Mutational analysis of a minibinder against ribosomal protein bL17

The target was the bacterial large ribosomal subunit protein bL17: MRHRKSGRSLGRTSSHRRAMFSNMCCSLIEHELIKTTLAKAKELRGYIEPIITTAKSDSVASRRRLFDKLRSKSAVGKLFTTLGPRYVERPGGYVRVLKCGFRNGDNAPMAIVELVDRPADIEVVEEE

The starting binder was a helical miniprotein of 69 residues: SPEEEEAEHNVERARTLARQIRRIKREDGGSPEGREDMRFLANVILNYLRRAGAEDAPEWREAEEVLAQ

Modelled complex:
């Protein structure tokens, strides 16, 4: 049975943060245009860049490696069918971060994160 | 040219977000959350149009009106 405590003094680990950014990577891969805080957007760039670079070389090993990171068959599928080929000639810089305003309440700086050369007909999806 | 193509893409991106603003206005425009979303999108529209050199586009005025509320 999973052990669970009241937990917040001990619950903020690198594995929780890594899981959050893994989910954000899947969302960016699926939607290609997301809204988040500026701080998360800047950090997300560090997670997504190596993932797209790996997706340029389609092999059993690279598919397994990306599945281990993302745990999403649909995200891995799109990486190898669409995004890898889209960026094969680009050495890096697959993501653009645009600072756009502030969130009400806590005044956190907000941003969009978009894939370079994405389709123009995509609506913004909010990511936490 | 590559620059003209990028500008055309940025105008089309702004048009897409303008349609998203109009939908939010219809469905959620009276709520604080809907108004906050419209303001966020308006800022993104201005960014795209400024980069495209298209500040005379009707979507520019639309975005400014949202931000003035």
């Amino acid at each position: 049975m999973r052990h669970r405590k009241s937990g917040r003094s001990l619950g903020r680990t690198s594995s929780h943060r890594r899981a959050m950014f893994s989910n954000m990577c899947c969302s960016l891969i699926e939607h290609e245009l997301i809204k988040t805080t500026l701080a998360k957007a800047k950090e997300l760039r560090g997670y997504i860049e190596p993932i797209i670079t790996t997706a340029k070389s389609d092999s059993v090993a690279s598919r397994r490696r990306l599945f281990d990171k993302l745990r999403s068959k649909s995200a891995v599928g799109k990486l190898f069918t669409t995004l890898g080929p889209r960026y094969v000639e680009r050495p890096g810089g697959y993501v653009r971060v645009l600072k756009c305003g502030f969130r009400n309440g806590d005044n956190a700086p907000m941003a969009i994160v978009e894939l370079v050369d994405r389709p123009a007909d995509i609506e913004v999806v909010e990511e936490e | 040219s590559p620059e003209e193509e990028e500008a055309e893409h940025n105008v089309e991106r702004a048009r897409t977000l303008a349609r998203q603003i109009r939908r939010i206005k219809r469905e959620d425009g009276g709520s604080p959350e809907g108004r906050e979303d419209m303001r966020f999108l308006a800022n993104v529209i201005l960014n795209y149009l400024r980069r495209a050199g298209a500040e005379d586009a009707p979507e520019w005025r639309e975005a400014e009106e949202v931000l003035a509320q």

The site had two parts. The target's strands presented a largely nonpolar surface made of Leu98, Cys100, Met110, Ala111 and Ile112, bordered by Lys35, Arg96 and Glu114, with Asn104 in a nearby loop. Beside it ran an acidic loop stretch, from Asp117 to Glu126. The binder's first helix lay mainly along this stretch, and its second helix crossed the strands.

All structures and outcomes described here came from computation, and none was measured. Each mutant was compared with the parent sequence, meaning the best design up to that point.

The first mutant combined T16S and Q20F in the first helix. Binder Thr16 had hydrogen-bonded to the backbone of target Ala120 and touched Asp121, while binder Gln20 had lain against target Glu123 and hydrogen-bonded to the backbone of Val124. As a result of these mutations, predicted affinity fell sharply, and the binder could no longer be placed reliably on the target. Phenylalanine cannot make the hydrogen bonds of an amide, and serine lacks threonine's methyl group, so either change could have contributed.

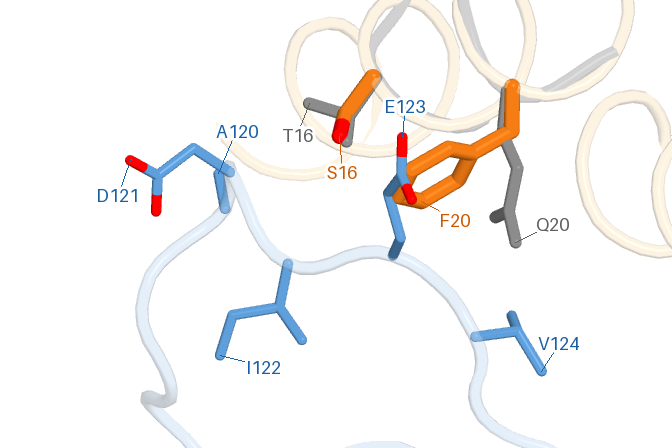
T16S and Q20F are overlaid on the parent pose beside target Ala120 to Val124, with old side chains in gray, new ones in orange and target residues in blue. The close-ups each come from a single predicted structure, whose polar contacts are dashed; the text counts only contacts that most of the models share.

The mutation D37E lengthened an acidic side chain in the second helix, where Asp37 had formed a salt bridge with target Lys35 while lying near the like charge of Glu126. It yielded a binder predicted to grip the target more firmly. Glu37 had the same partners, so the contacts alone did not explain the gain, although the extra methylene may have eased the geometry of the salt bridge, and glutamate generally suits a helix better than aspartate. This mutant became the parent sequence.

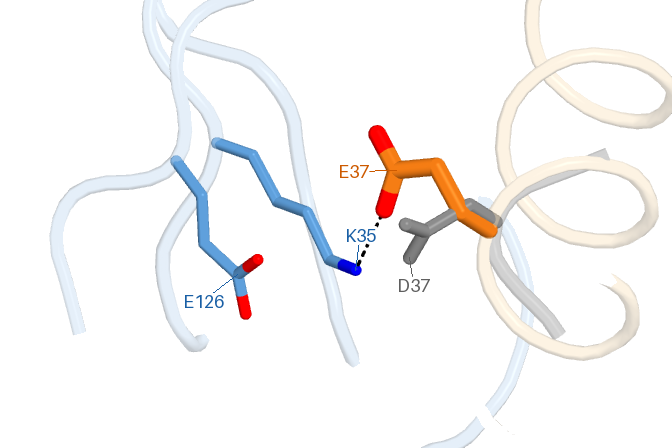
D37E is shown with target Lys35 and Glu126.

The binder was next altered by V44G, which removed a second-helix side chain that had rested on target Cys100 and Ile112. Its modelled grip was thereby tightened. Gly44 only grazed those residues, but contacts changed elsewhere. Binder Arg39 gained a hydrogen bond to target Asn104, binder Thr16 exchanged target Ile122 for Glu123, and binder Leu17 left target Val124. Glycine usually costs both packing and helix stability, but here the loss of bulk may have let the helix settle more favorably against the strands. V44G joined D37E in the parent sequence.

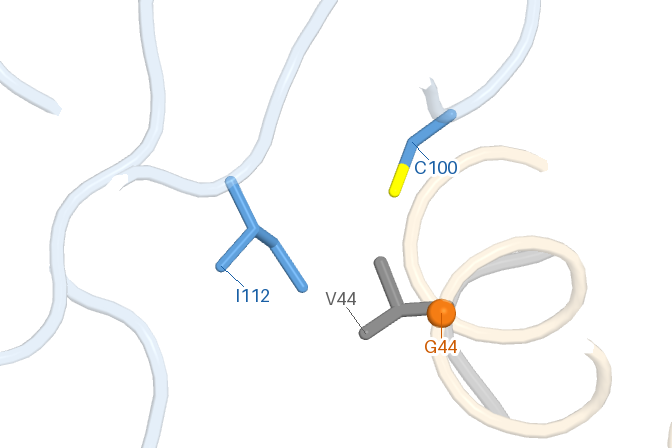
V44G is shown with target Cys100 and Ile112.

In the first helix, R13L replaced an arginine that had leaned on target Arg118 and Ala120, close to the positive charges of Arg96 and Arg118. As a result, computed affinity decreased greatly. Leu13 made only glancing contact with target Leu33, Leu98, Glu114 and Arg118. The binder shifted, and although some new contacts formed, its Thr16 lost its packing against target Asp121 and Glu123. The long arginine had probably helped to position the helix, a service worth more than relief from charge repulsion.

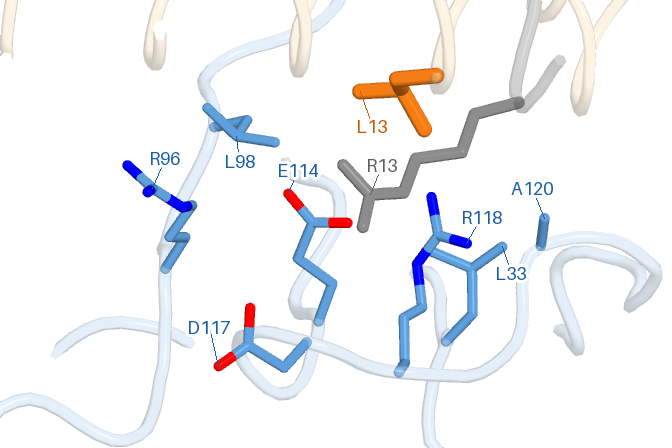
R13L is shown among target Leu33, Arg96, Leu98, Glu114, Arg118 and Ala120.

The mutation Q20L put a nonpolar residue of similar size in place of the glutamine that touched target Glu123 and bonded to the Val124 backbone. The resulting binder was predicted to hold the target far less firmly than the parent sequence did. No dependable bound arrangement emerged. Because leucine preserves much of the bulk of glutamine, the missing hydrogen bond was the likely cause.

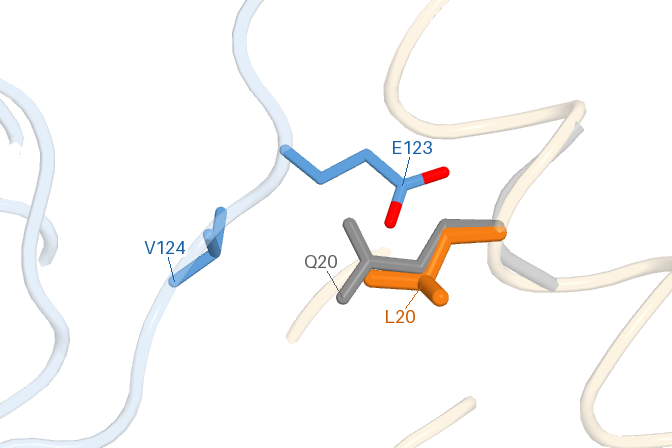
Q20L is overlaid on the parent pose beside target Glu123 and Val124.

The second helix was altered by Y48R. Binder Tyr48 had packed against target Leu98 and Glu114 and hydrogen-bonded to Glu114 and Arg118. The predicted grip was greatly loosened, and the binder's position became uncertain. Arginine might in principle have paired with target Glu114, but it probably could not reproduce the fit of the ring and its hydroxyl, and it brought a positive charge toward target Arg118.

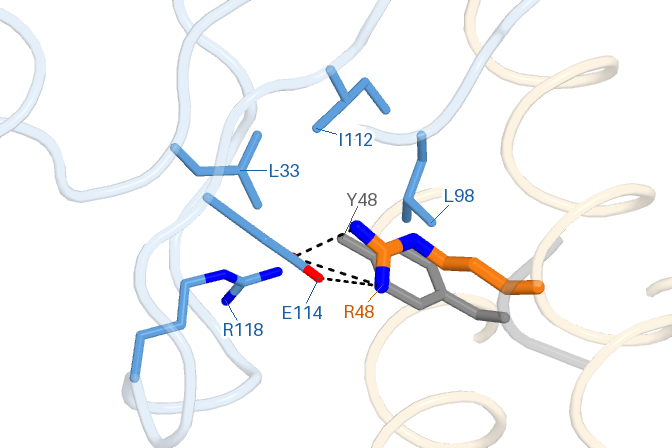
Y48R is shown with target Leu33, Leu98, Ile112, Glu114 and Arg118.

The next mutant carried T16A and N43R. Binder Thr16 had bonded to the backbone of target Ala120 and touched Asp121 and Glu123, while Asn43, in the second helix, had rested on target Cys100. With both mutations, predicted affinity dropped steeply. Ala16 kept only its contact with target Asp121, and Arg43 lay against target Cys100 and Gly101. Among other changes, binder Arg39 lost its bond to target Asn104. Either the missing threonine hydroxyl or crowding by arginine could have been responsible, and this mutant alone could not separate them.

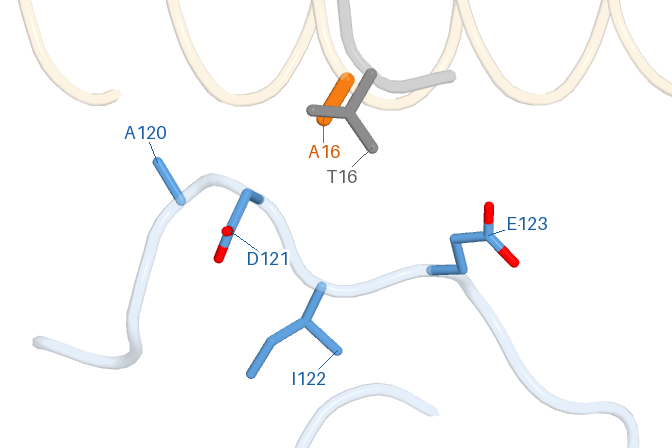
T16A, one mutation of the pair, is shown with target Ala120 to Glu123.

The mutation R23N removed a first-helix arginine that had formed a salt bridge with target Glu123. It yielded a binder expected to grip about as firmly as the parent sequence, which was retained. Asn23 scarcely reached Glu123, while binder Thr16 regained contact with target Ile122. The salt bridge apparently contributed little, as is common where water competes for the charged groups.

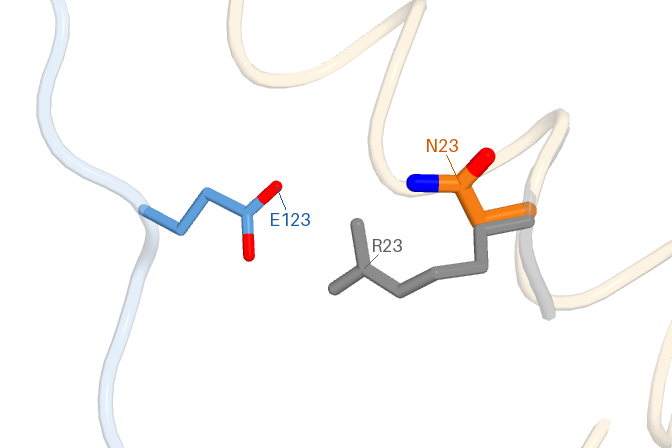
R23N is shown with target Glu123.

The same salt-bridging arginine was then replaced by proline, in R23P. The modelled grip stayed much as it was, and the parent sequence was again kept. Pro23 had no lasting contact with the target. Binder Pro32 and Glu36 gained hydrogen bonds to target Asn104, while binder Glu6 lost its salt bridge with target Arg96. That even a helix-disrupting residue was tolerated suggested that the interface depended little on this position.

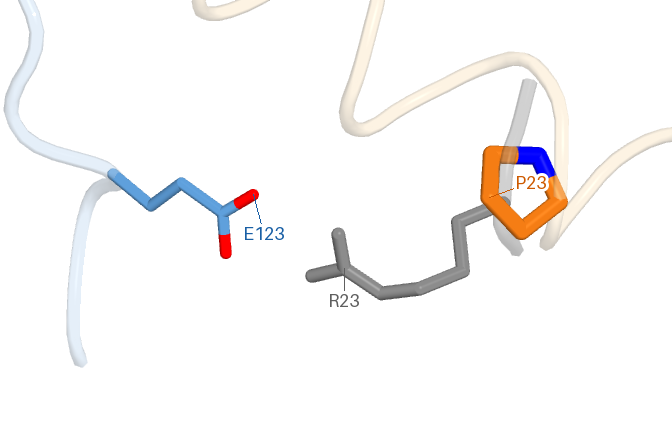
R23P is shown with target Glu123.

Two charges were reversed together in E27R and R51D. Binder Glu27, in the first helix, had made no persistent target contact, whereas Arg51, in the second, had lain against the like-charged target Arg96. Predicted affinity held roughly level, and neither mutation was carried forward. Neither new side chain engaged the target consistently. At position 51, relief from repulsion may have been offset by lost packing, although the pairing left this uncertain.

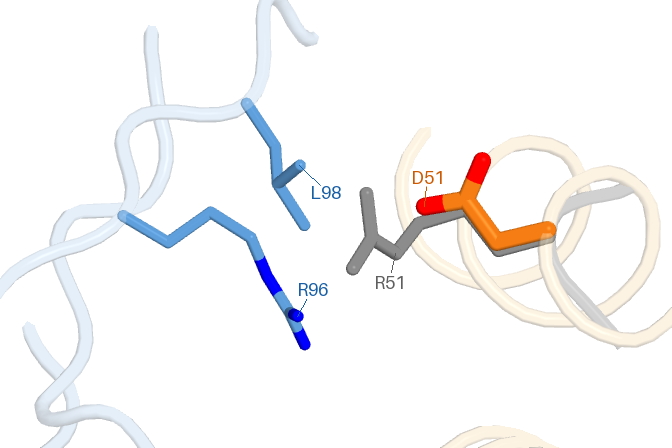
R51D is shown with target Arg96 and Leu98.

Another pair, E12F and R51Q, replaced a first-helix glutamate that had touched target Ala120 and the arginine beside target Arg96. It yielded a binder predicted to grip less firmly than the parent sequence. Phe12 lay against target Ala120 and Asp121, Gln51 merely brushed target Arg96 and Leu98, and binder Asn47 lost its contact with Leu98. An aromatic ring may have been poorly suited to the acidic loop, or thinner coverage of Leu98 may have mattered, but neither mutation was tested alone.

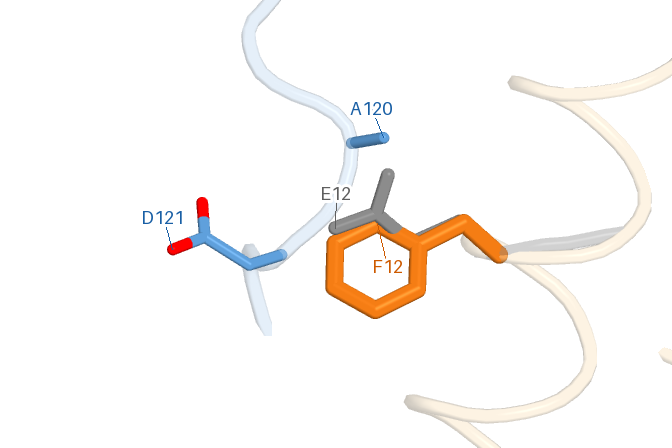
E12F is shown with target Ala120 and Asp121.

The binder was then altered by T16A alone, removing the threonine that bonded to the backbone of target Ala120 and touched Asp121 and Glu123. Its computed grip was essentially unchanged, and the parent sequence stood. Ala16 still touched Asp121, and binder Arg19 gained a salt bridge to that same target residue, perhaps compensating for the lost bond. By comparison, the large loss in the earlier double mutant pointed to N43R, acting either alone or together with T16A.

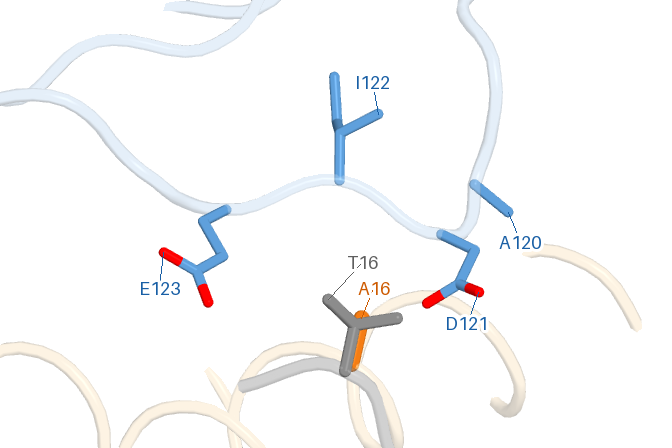
T16A is shown with target Ala120, Asp121, Ile122 and Glu123.

The mutations F40K and N43D both fell in the second helix. Binder Phe40 had nestled among target Lys35, Cys100, Met110, Ala111 and Ile112, and binder Asn43 had also touched Cys100. As a result of the pair, predicted affinity decreased greatly, and no trustworthy model of the complex was obtained. Placing charges on a largely nonpolar patch was probably costly, especially with lysine near target Lys35, though the share due to each mutation remained unknown.

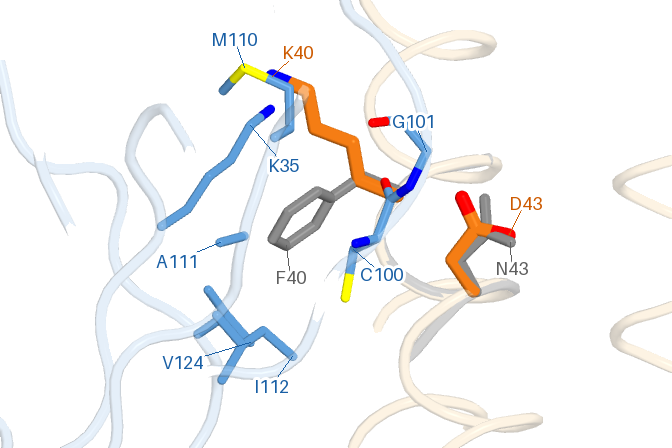
F40K and N43D are overlaid on the parent pose near target Lys35, Cys100, Met110, Ala111 and Ile112.

The next mutant combined H9A and R51M. Binder His9, in the first helix, had only skimmed target Ala120, and binder Arg51 had pressed against target Arg96. The pair yielded a binder predicted to hold the target more firmly. Ala9 remained at the fringe of the interface, Met51 settled against target Leu98, and binder Arg13 gained a hydrogen bond to the backbone of target Arg118. Methionine plausibly removed a repulsion while supplying nonpolar packing that aspartate and glutamine had not, and alanine may have steadied the first helix. The credit could not be divided, and both mutations entered the parent sequence.

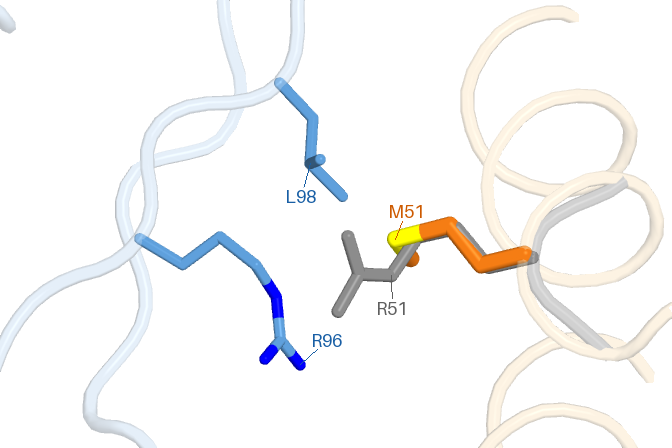
R51M is shown with target Arg96 and Leu98.

This parent sequence was altered by Y48N, which put a small amide in place of the tyrosine that spanned target Leu98, Glu114 and Arg118. Its predicted grip was thereby much weakened, and the mutant found no well-defined position on the target. Asparagine can form hydrogen bonds, but it was probably too short to reach the same partners. Like arginine, it also offered no ring to cover Leu98.

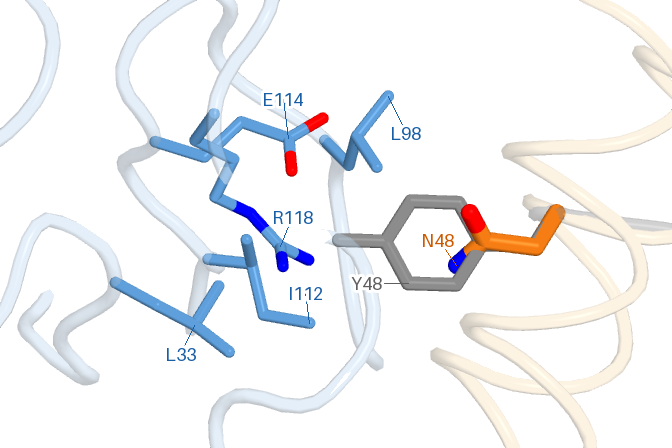
Y48N is overlaid on the parent pose near target Leu33, Leu98, Ile112, Glu114 and Arg118.

The mutation Q20I introduced a branched nonpolar side chain where binder Gln20 had met target Glu123 and the Val124 backbone. As a result, computed affinity fell far below that of the parent sequence, and the binding mode could not be assigned with confidence. Isoleucine, like leucine and phenylalanine, has no polar side-chain group, which strengthened the inference that this position needed to hydrogen-bond to the target backbone.

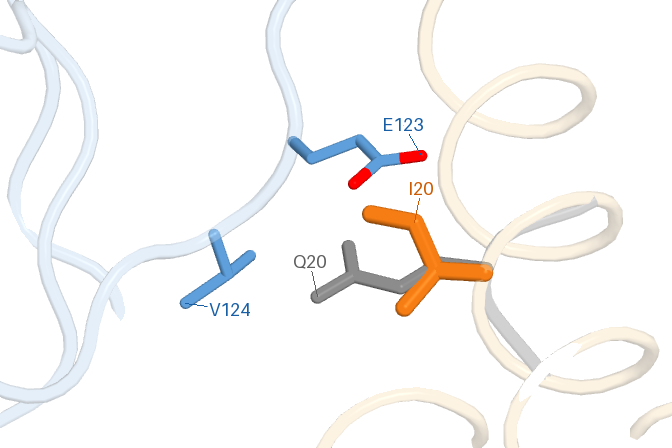
Q20I is overlaid on the parent pose beside target Glu123 and Val124.

In the second helix, N47R replaced an asparagine that had touched target Leu98 and hydrogen-bonded to the backbone of Lys99. It yielded a binder expected to grip about as firmly as the parent sequence, and it was not adopted. Arg47 made both of the same contacts, which suggested that the position could accept polar side chains of quite different lengths.

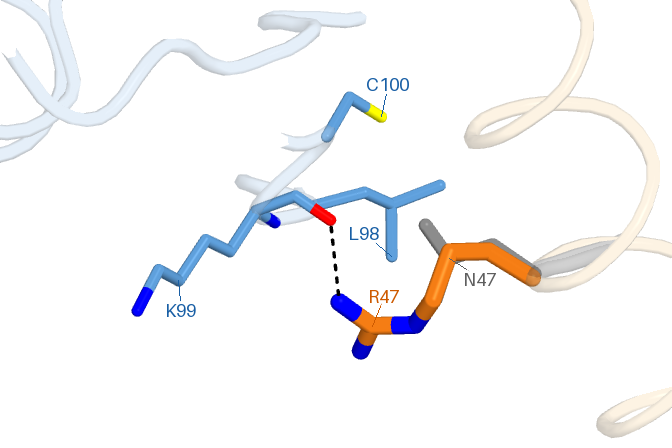
N47R is shown with target Leu98, Lys99 and Cys100.

The best design of the series carried H9A, D37E, V44G and R51M. Its interface was modelled with confidence, and its predicted binding ranked far above that of the starting binder.

Its sequence was: SPEEEEAEANVERARTLARQIRRIKREDGGSPEGREEMRFLANGILNYLRMAGAEDAPEWREAEEVLAQ

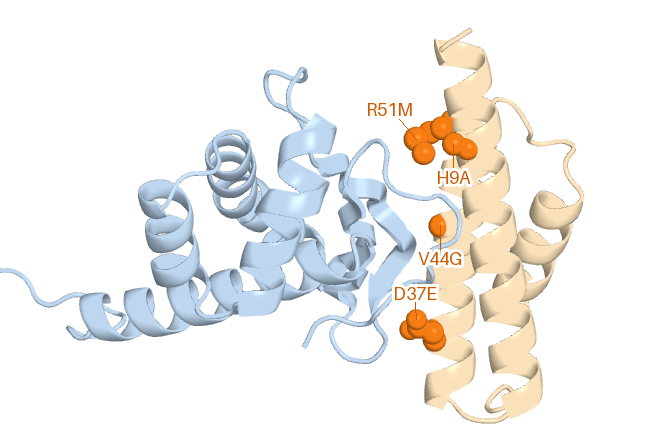
The final complex is shown with the target in pale blue, the binder in pale orange and the side chains that differ from the start as orange spheres.

Taken together, the predictions favored a binder that combined nonpolar packing on the target's strands with hydrogen bonds to its loop backbone. In the binder's first helix, this meant glutamine at position 20 to bond with target Val124, and arginine at 13 to reach along target Arg118 and Ala120. In the second helix, it meant tyrosine at 48 to cover target Leu98 and bond with Glu114 and Arg118, and probably phenylalanine at 40 to fill the patch around target Cys100 and Ile112. Glutamate was preferred to aspartate at binder position 37, opposite target Lys35, and glycine to valine at position 44. Binder Met51, against target Leu98, was favored in combination with binder Ala9.

The predictions were tolerant of the single mutations tried at binder positions 16, 23 and 47. They weighed against nonpolar residues at 20, leucine at 13 and loss of the tyrosine at 48, and, on the evidence of double mutants only, against charged residues at 40 and 43.